Client: What is the target?

Consultant: Subunit 7 of biogenesis of lysosome-related organelles complex 1, from the spider Nephila pilipes. The site is a mostly helical surface mixing hydrophobic and charged side chains.

Client: The target sequence is: MDSDYSDEDMSSSVNEVSAILSRIRDFDVSNVDNEIDHLTHFDKCLEISENLDKFIEVINQFNLTNVDYLNKKKALILELALKCSKKLNALIPSP

The starting antibody Fv is: VH: EVQLVQSGAEVKKPGESLRISCKGSGYTFTDYYIEWVRQMPGKGLEWMGDIDPGDGETTYSPSFQGHVTISADKSISTAYLQWSSLKASDTAMYYCARPSTEYSVDDGYWGQGTLVTVSS VL: DIVMTQTPLSLPVTPGEPASISCKSSQSKGRFSFLSELLTWYLQKPGQSPQLLIYWADLRFSGVPDRFSGSGSGTDFTLKISRVEAEDVGVYYCQNGQSRPYTFGQGTKLEIK

A model of the two together, with the target as the first chain:
């Protein structure tokens, strides 16, 4: 098994643009919002927060804010990321 | 339609107390922070503090800590800004504001402002 | 506390020409990289309450014309108006959203010359 490998940066490829557009379109804001509301475990909340942070970083690599639908969807995703990060702070175990 | 309606202009003397109000309508009042912003005559905007109307938790800018009190009455969807003893330097326009969404940290909706004049 | 510094403080423009306003924060705080985009722009027209223009550094609020655009992250942010119109006159403010207190910049007064 190769534990060391080289990856090409494909962040600007046409395939990556198409994939990110599909991920934005298919992102279920209501379902994720409900999932965040019911989080009770720090580890799961951290995982979701990190996944949202990474998703936003990928979205920002592509200049997608010129399309009203995508602009609104990005705003909702950012709102969820902020909500999740605030919940993460509330779940930090006390000493 | 989201609206924040503030109480009317006030003319007061130094040392007097004052409470001004900000009534929210068209949304669930307890879901959104209410922020207070001061604008002295001819000057810029200053963030004074905010309140979570759900539990009454407040945060103040250090510049206003101990000088003003922010409170809310969620049964009538109203936030308050209060002075126990006004100073002439409290002469300003005071705005309340609410974030554009439940979890944003912007001020998407603003009250019309309350002019407070404190003259000796 | 995060200090927001706007430049220029006064911006006379000819109608139809572009305008650009800089906002710099004294620091950038946050556990996650998306928090570095928590910067908001407002316009206060003469005699009016402030109105939201741009949030999350580059997202236009509902009803804001597309001649307004924002950019930047971390500590360096820019508001641009591609073609200034007479109705754009007023004072522009940036505001930190990364940590309380949510401080404003000093304001940039845009005027028609």
């Amino acid at each position: 098994m190769d534990s060391d490998y080289s990856d090409e940066d494909m962040s600007s490829s046409v395939n990556e643009v198409s994939a990110i557009l599909s991920r934005i379109r298919d992102f279920d804001v209501s379902n994720v919002d409900n999932e965040i509301d019911h989080l009770t475990h720090f580890d799961k909340c951290l995982e979701i927060s990190e996944n949202l942070d990474k998703f936003i970083e990928v979205i920002n690599q592509f200049n997608l804010t010129n399309v009203d639908y995508l602009n609104k969807k990005k705003a909702l995703i950012l709102e969820l990321a902020l909500k999740c990060s605030k919940k993460l702070n509330a779940l930090i175990p006390s000493p | 339609e989201v609206q924040l309606v503030q109480s009317g202009a006030e003319v007061k003397k130094p040392g007097e107390s004052l409470r001004i109000s900000c009534k929210g309508s068209g949304y669930t009042f307890t879901d959104y922070y209410i922020e207070w912003v001061r604008q002295m005559p001819g000057k810029g905007l200053e963030w004074m503090g905010d309140i979570d109307p759900g539990d009454g938790e407040t945060t103040y800018s250090p510049s206003f800590q101990g000088h003003v009190t922010i409170s809310a009455d969620k049964s009538i969807s109203t936030a308050y800004l209060q002075w126990s003893s006004l100073k002439a330097s409290d002469t300003a326009m005071y705005y309340c504001a609410r974030p554009s969404t439940e979890y944003s940290v912007d001020d998407g909706y603003w009250g019309q402002g309350t002019l407070v004049t404190v003259s000796s | 506390d995060i200090v927001m510094t706007q430049t220029p403080l006064s911006l006379p423009v000819t109608p139809g020409e572009p305008a650009s306003i800089s906002c710099k924060s004294s620091q950038s705080k946050g556990r996650f990289s998306f928090l570095s985009e928590l910067l908001t722009w407002y316009l206060q027209k003469p005699g009016q309450s402030p109105q939201l223009l741009i949030y999350w550094a580059d997202l236009r609020f509902s009803g804001v014309p597309d001649r307004f655009s924002g950019s930047g992250s971390g500590t360096d942010f820019t508001l641009k108006i591609s073609r200034v119109e007479a109705e754009d006159v007023g004072v522009y403010y940036c505001q930190n959203g990364q940590s309380r207190p949510y401080t404003f910049g000093q304001g940039t007064k845009l005027e028609i010359k």

Consultant: Every structure and outcome here reflects a model's prediction of the interface, not an experiment. Numbering is sequential along each chain. Binder residues are marked heavy-chain or light-chain, and the rest are the target's.

Client: Light-chain Phe34, in CDR-L1, packs against Asp53, Ile56, Ala81 and Leu82. With arginine in its place, is the variant a stronger or weaker candidate?

Consultant: Much weaker, the model suggests, with no reliable pose. A charged side chain probably suits this largely hydrophobic patch poorly.

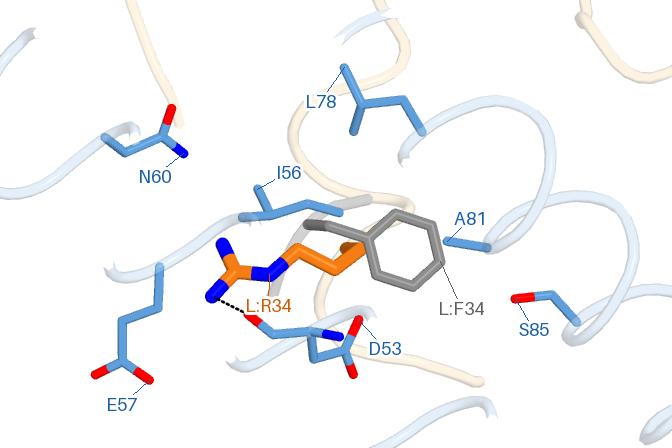
Arginine in place of light-chain Phe34 near Asp53, Ile56 and Ala81, with the old side chain gray, the new orange and target residues blue. Only one of the repeated predictions is pictured each time, with dashes for its possible hydrogen bonds; the discussion ignores those that don't recur across predictions.

Client: Light-chain Leu38 grazes Leu82, and light-chain Asp58 forms a salt bridge with Lys74. Does binding get worse or better with valine and arginine in their respective places?

Consultant: Far worse, by prediction, and no pose is trustworthy. Arginine may repel Lys74, though the two changes cannot be separated.

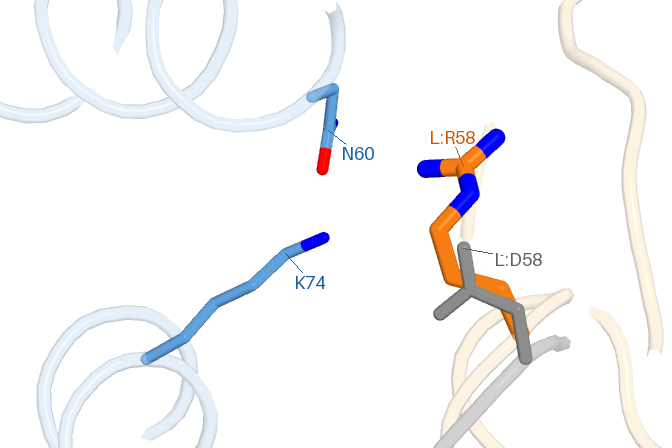
Arginine in place of light-chain Asp58, with Asn60 and Lys74.

Client: Light-chain Arg31 brushes Leu46, Leu88 and Asn89, while light-chain Leu59 rests on Asn71, Lys74 and Ala75. Do aspartate in place of the arginine and tyrosine in place of the leucine compromise recognition?

Consultant: Yes, predicted recognition suffers badly, leaving no dependable pose. The ring may crowd the helix, or the charge reversal may be responsible.

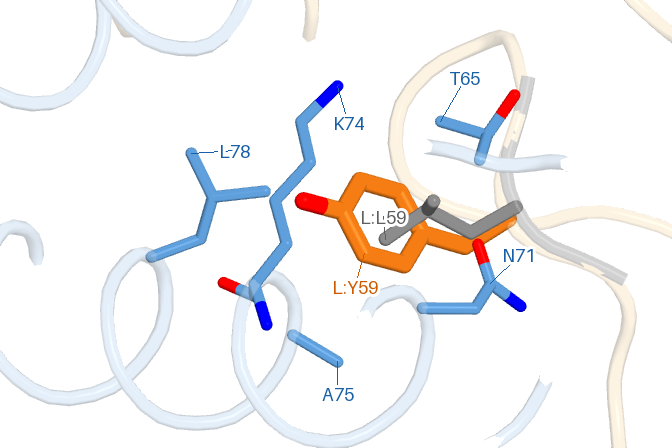
Tyrosine in place of light-chain Leu59, overlaid on the template's pose near Asn71, Lys74 and Ala75.

Client: Light-chain Trp56, in CDR-L2, lies against Leu78 and Leu82. Up, down or flat for binding with isoleucine in its place?

Consultant: Down, in the model, with the pose uncertain. Isoleucine is hydrophobic too, but probably too small to span both leucines.

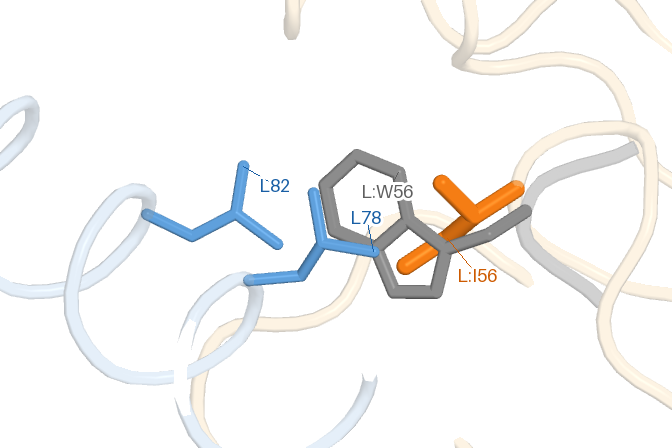
Isoleucine in place of light-chain Trp56, with Leu78 and Leu82.

Client: Take aspartate in place of light-chain Arg31, tryptophan in place of light-chain Phe34, threonine in place of light-chain Leu35, which grazes Leu82, and tryptophan in place of light-chain framework Tyr55, which grazes Ala75. Should this bind worse than the template?

Consultant: Yes, it is predicted to be far worse, without a credible pose. Tryptophan may overfill the phenylalanine's patch, but any of the four could contribute.

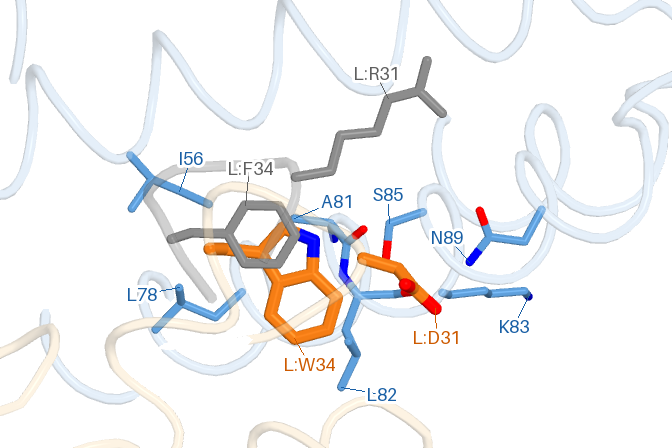
Tryptophan in place of light-chain Phe34 and aspartate in place of light-chain Arg31, overlaid on the template's pose near Ile56, Leu82 and Asn89.

Client: Heavy-chain Thr101, in CDR-H3, packs against Glu79 and hydrogen-bonds to it. Any binding benefit from serine in its place?

Consultant: Yes, a predicted benefit, so this becomes the template. Serine keeps the hydrogen bond without the packing. The methyl group seems dispensable, though the contacts don't explain the gain.

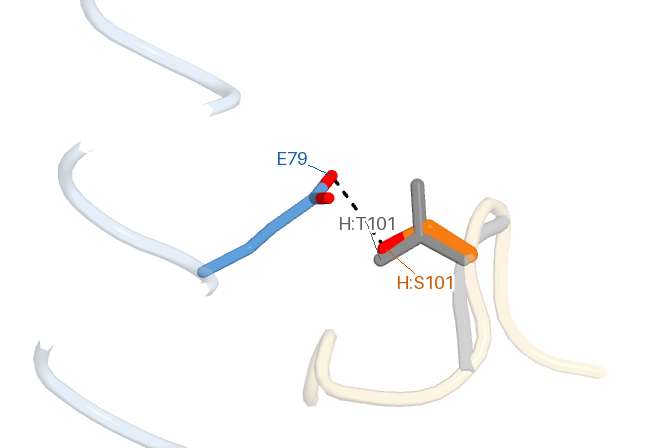
Serine in place of heavy-chain Thr101, with Glu79.

Client: Light-chain Ser33 hydrogen-bonds to Asp53 and Glu57, and its backbone also bonds to Asp53. Is proline in its place stronger or weaker?

Consultant: Far weaker, as modelled, with no settled pose. Proline has neither a hydroxyl nor a backbone NH to offer these acids, and may distort the loop.

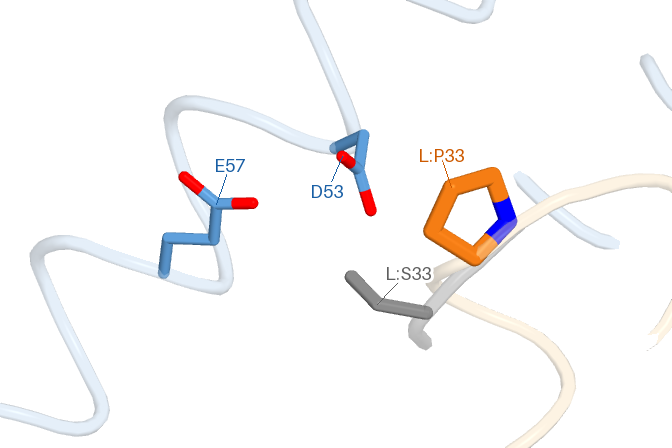
Proline in place of light-chain Ser33, with Asp53 and Glu57.

Client: Light-chain Leu59 now contacts Asn71 and Ala75. Worse or better with histidine in its place?

Consultant: Much worse, the prediction says. Histidine keeps only Ala75, and although some packing appears elsewhere, heavy-chain Ser101 loses its bond to Glu79. A polar ring probably fits this helix less well than leucine.

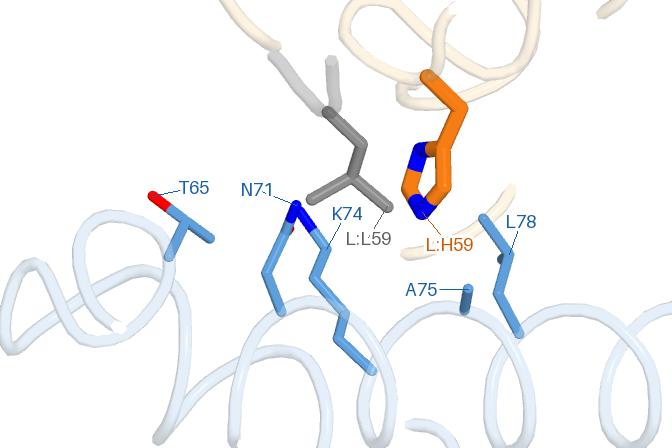
Histidine in place of light-chain Leu59, near Asn71 and Ala75.

Client: Heavy-chain Glu102 and Asp107 make no lasting target contact. Do lysine and phenylalanine in their respective places compromise recognition?

Consultant: Yes, modelled recognition declines. The lysine's backbone bonds to Glu79, the phenylalanine finds no partner, and light-chain Phe32 loses Ser85. These contacts offer no clear cause.

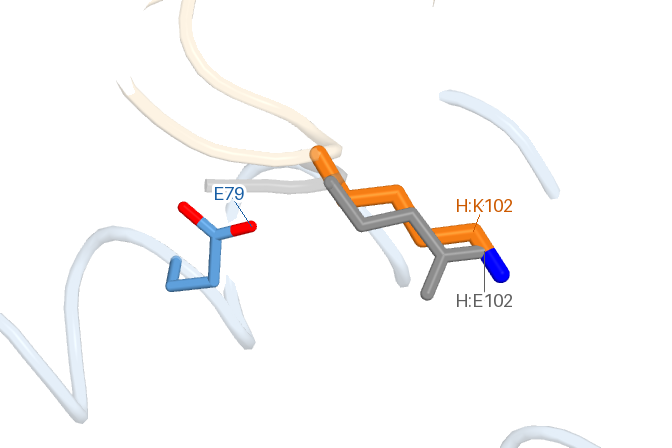
Lysine in place of heavy-chain Glu102, with Glu79.

Client: Consider arginine in place of heavy-chain Ser100 and isoleucine in place of light-chain Gly97, neither in steady contact now. Add glutamate in place of light-chain Leu35 and alanine in place of light-chain Leu38, where both leucines skim Leu82. Up, down or flat?

Consultant: Up, by prediction, and all four carry forward. Arginine forms a salt bridge with Glu79, glutamate hydrogen-bonds to Ser85, isoleucine brushes Leu82, and alanine makes no steady contact. Heavy-chain Tyr103 trades Lys83 for Val29, Asp33 and Leu76. The new polar pairings plausibly help, but no change is isolated.

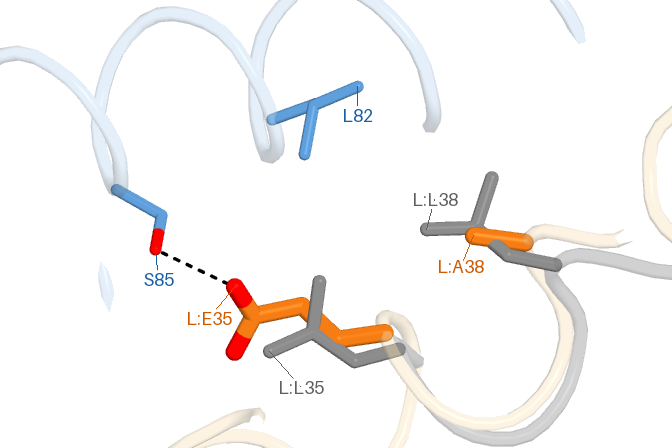
Glutamate in place of light-chain Leu35 and alanine in place of light-chain Leu38, with Leu82 and Ser85.

Client: Heavy-chain Ser101 hydrogen-bonds to Glu79. Should asparagine in its place bind worse than the template?

Consultant: No, it is expected to bind better, and it is kept. The bond persists, perhaps with better geometry from the longer amide.

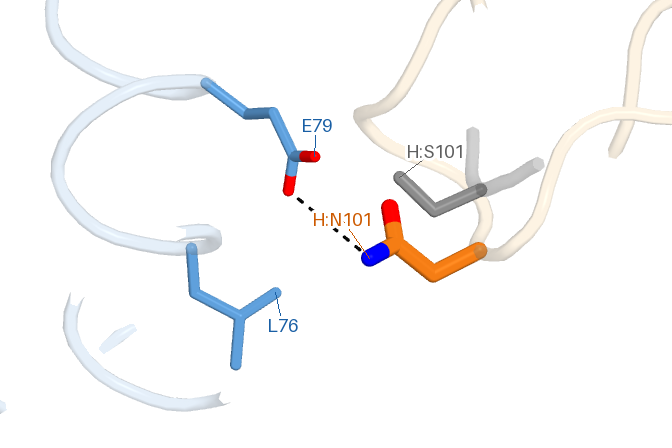
Asparagine in place of heavy-chain Ser101, with Leu76 and Glu79.

Client: Light-chain Leu39 has no steady contact, and light-chain Tyr102 hydrogen-bonds to Lys86. Any benefit from valine and leucine in their respective places?

Consultant: Yes, a computed benefit, and both join the template. Neither holds the target, and the tyrosine's bond disappears, as does the backbone bond from light-chain Phe34 to Asp53. However, heavy-chain Asn101 now packs on Leu76, and light-chain Glu35 on Leu82 and Ser85. Smaller side chains may let the loops settle closer.

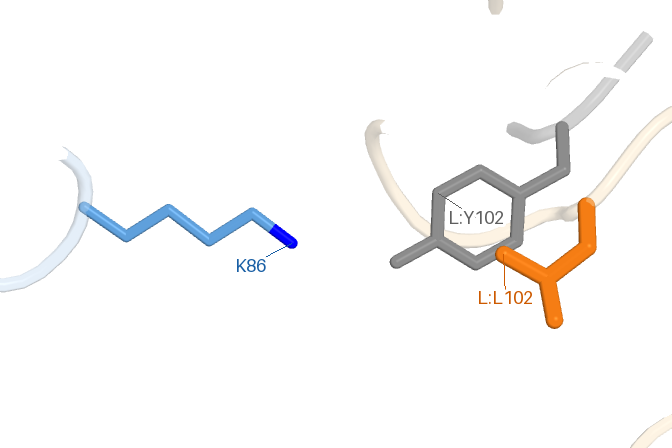
Leucine in place of light-chain Tyr102, with Lys86.

Client: Heavy-chain Arg100 pairs with Glu79. Light-chain Arg31 rests on Leu88, light-chain Phe34 covers its patch plus Ser85, and light-chain Ser62 bonds to Asp68. With tryptophan, threonine, asparagine and valine in their respective places, stronger or weaker?

Consultant: Much weaker in the model, which cannot place it reliably. Giving up a salt bridge, a hydrogen bond and aromatic packing together probably costs too much.

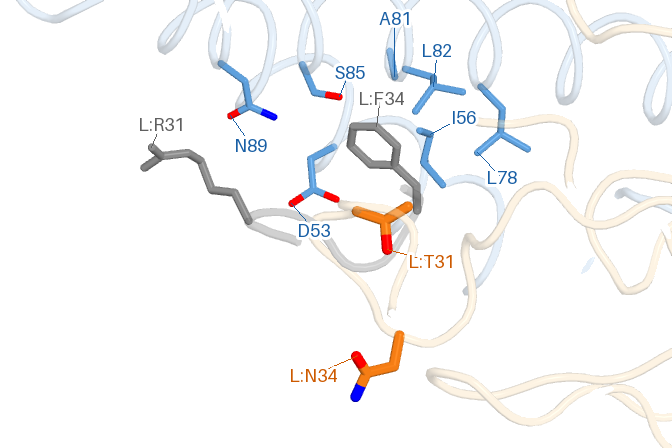
Asparagine in place of light-chain Phe34 and threonine in place of light-chain Arg31, overlaid on the template's pose near Asp53, Ile56 and Leu82.

Client: Light-chain Glu35 lies against Leu82 and bonds to Ser85, while light-chain Tyr55 packs on Ala75. Worse or better with glutamine and leucine in their respective places?

Consultant: Far worse, as predicted. Glutamine only brushes Ser85, and leucine loses Ala75. Heavy-chain Glu102 gains a salt bridge with Lys83 but nears the like-charged Asp33, and heavy-chain Asn101 loses Leu76 and Glu79. Either change might unsettle the interface.

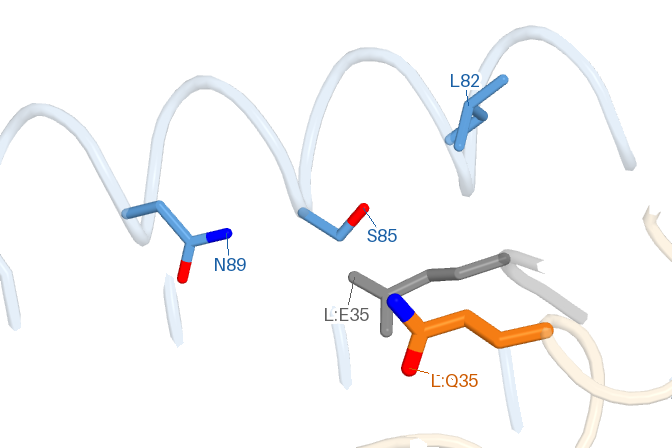
Glutamine in place of light-chain Glu35, with Leu82 and Ser85.

Client: Light-chain Ala38 and Asp58 now just graze Leu82 and Lys74, respectively. Do leucine in place of the alanine and glutamine in place of the aspartate compromise recognition?

Consultant: Yes, severely, in the prediction. Leucine packs on Leu82 and glutamine skims Asn60, Leu64 and Lys74, but the pose shifts, and heavy-chain Tyr103 leaves Val29 and Asp33. Added bulk or lost charge could be responsible.

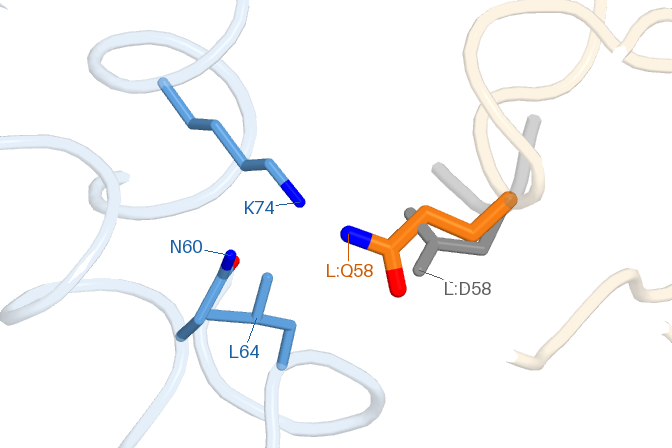
Glutamine in place of light-chain Asp58, with Asn60, Leu64 and Lys74.

Client: Heavy-chain Tyr103 packs against Val29, Asp33, Leu76 and Leu80. Up, down or flat with phenylalanine in its place?

Consultant: Sharply down, as computed. Only Asp33 remains, and heavy-chain Asn101 loses Leu76 and Glu79, although CDR-L1 gains hydrogen bonds. The hydroxyl may help seat the ring, though it shows no hydrogen bond to the target.

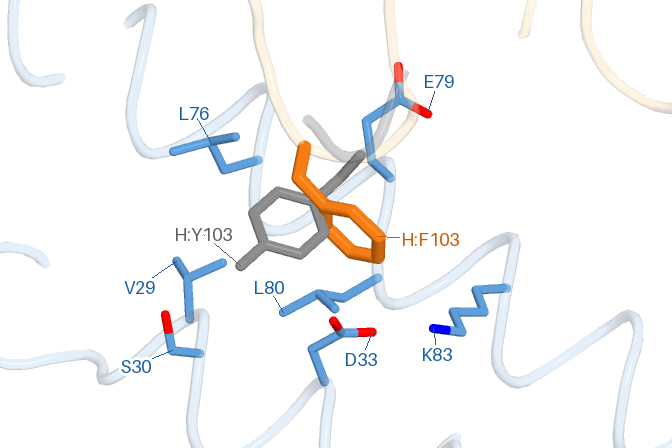
Phenylalanine in place of heavy-chain Tyr103, near Val29, Asp33, Leu76 and Leu80.

Client: Light-chain Gln98 bonds to Lys86 through a backbone hydrogen bond. Should glutamate in its place bind worse than the template?

Consultant: Yes, predicted binding is worse. The bond survives, no salt bridge appears, and light-chain Phe34 loses Ser85. The contacts explain little here.

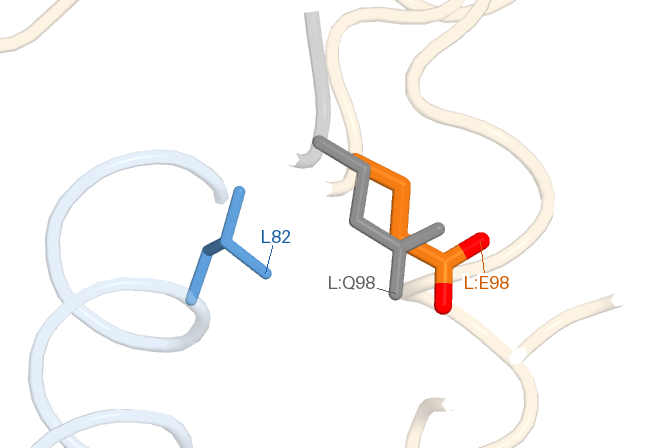
Glutamate in place of light-chain Gln98, with Leu82.

Client: Which design is best overall?

Consultant: The template with heavy-chain Arg100 and Asn101 and light-chain Glu35, Ala38, Val39, Ile97 and Leu102. It is predicted to bind far better than the start, with a confidently modelled interface.

Its sequence is: VH: EVQLVQSGAEVKKPGESLRISCKGSGYTFTDYYIEWVRQMPGKGLEWMGDIDPGDGETTYSPSFQGHVTISADKSISTAYLQWSSLKASDTAMYYCARPRNEYSVDDGYWGQGTLVTVSS VL: DIVMTQTPLSLPVTPGEPASISCKSSQSKGRFSFESEAVTWYLQKPGQSPQLLIYWADLRFSGVPDRFSGSGSGTDFTLKISRVEAEDVGVYYCQNIQSRPLTFGQGTKLEIK

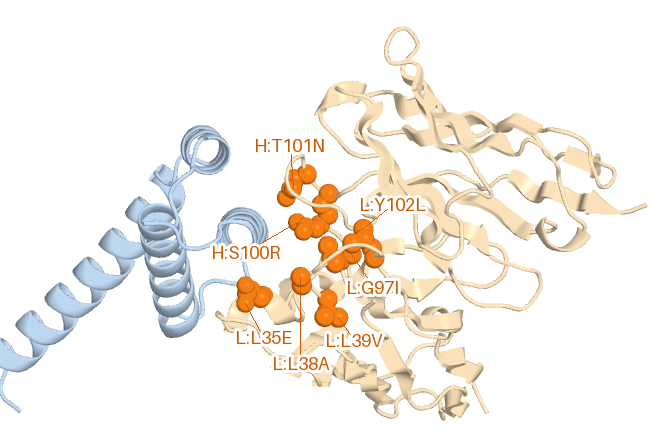
The final complex, with the target pale blue, the binder pale orange and side chains that differ from the start as orange spheres.

Client: So what does this target want?

Consultant: The predictions favor aromatic cover for its hydrophobic patches: light-chain Phe34 on Ile56, Ala81 and Leu82, light-chain Trp56 across Leu78 and Leu82, and heavy-chain Tyr103, hydroxyl included, by Leu76 and Leu80. Light-chain Leu59 suits Asn71 and Ala75, and light-chain Phe32 stays against Ser49, Glu50 and Asp53.

They also favor polar partners, with heavy-chain Arg100 and Asn101 at Glu79 and light-chain Glu35 at Ser85, though only the asparagine's benefit is isolated. They disfavor proline in place of light-chain Ser33, arginine in place of light-chain Phe34, and rings in place of light-chain Leu59. Replacing light-chain Arg31 or Asp58 also looks risky, but that evidence comes only from combined changes.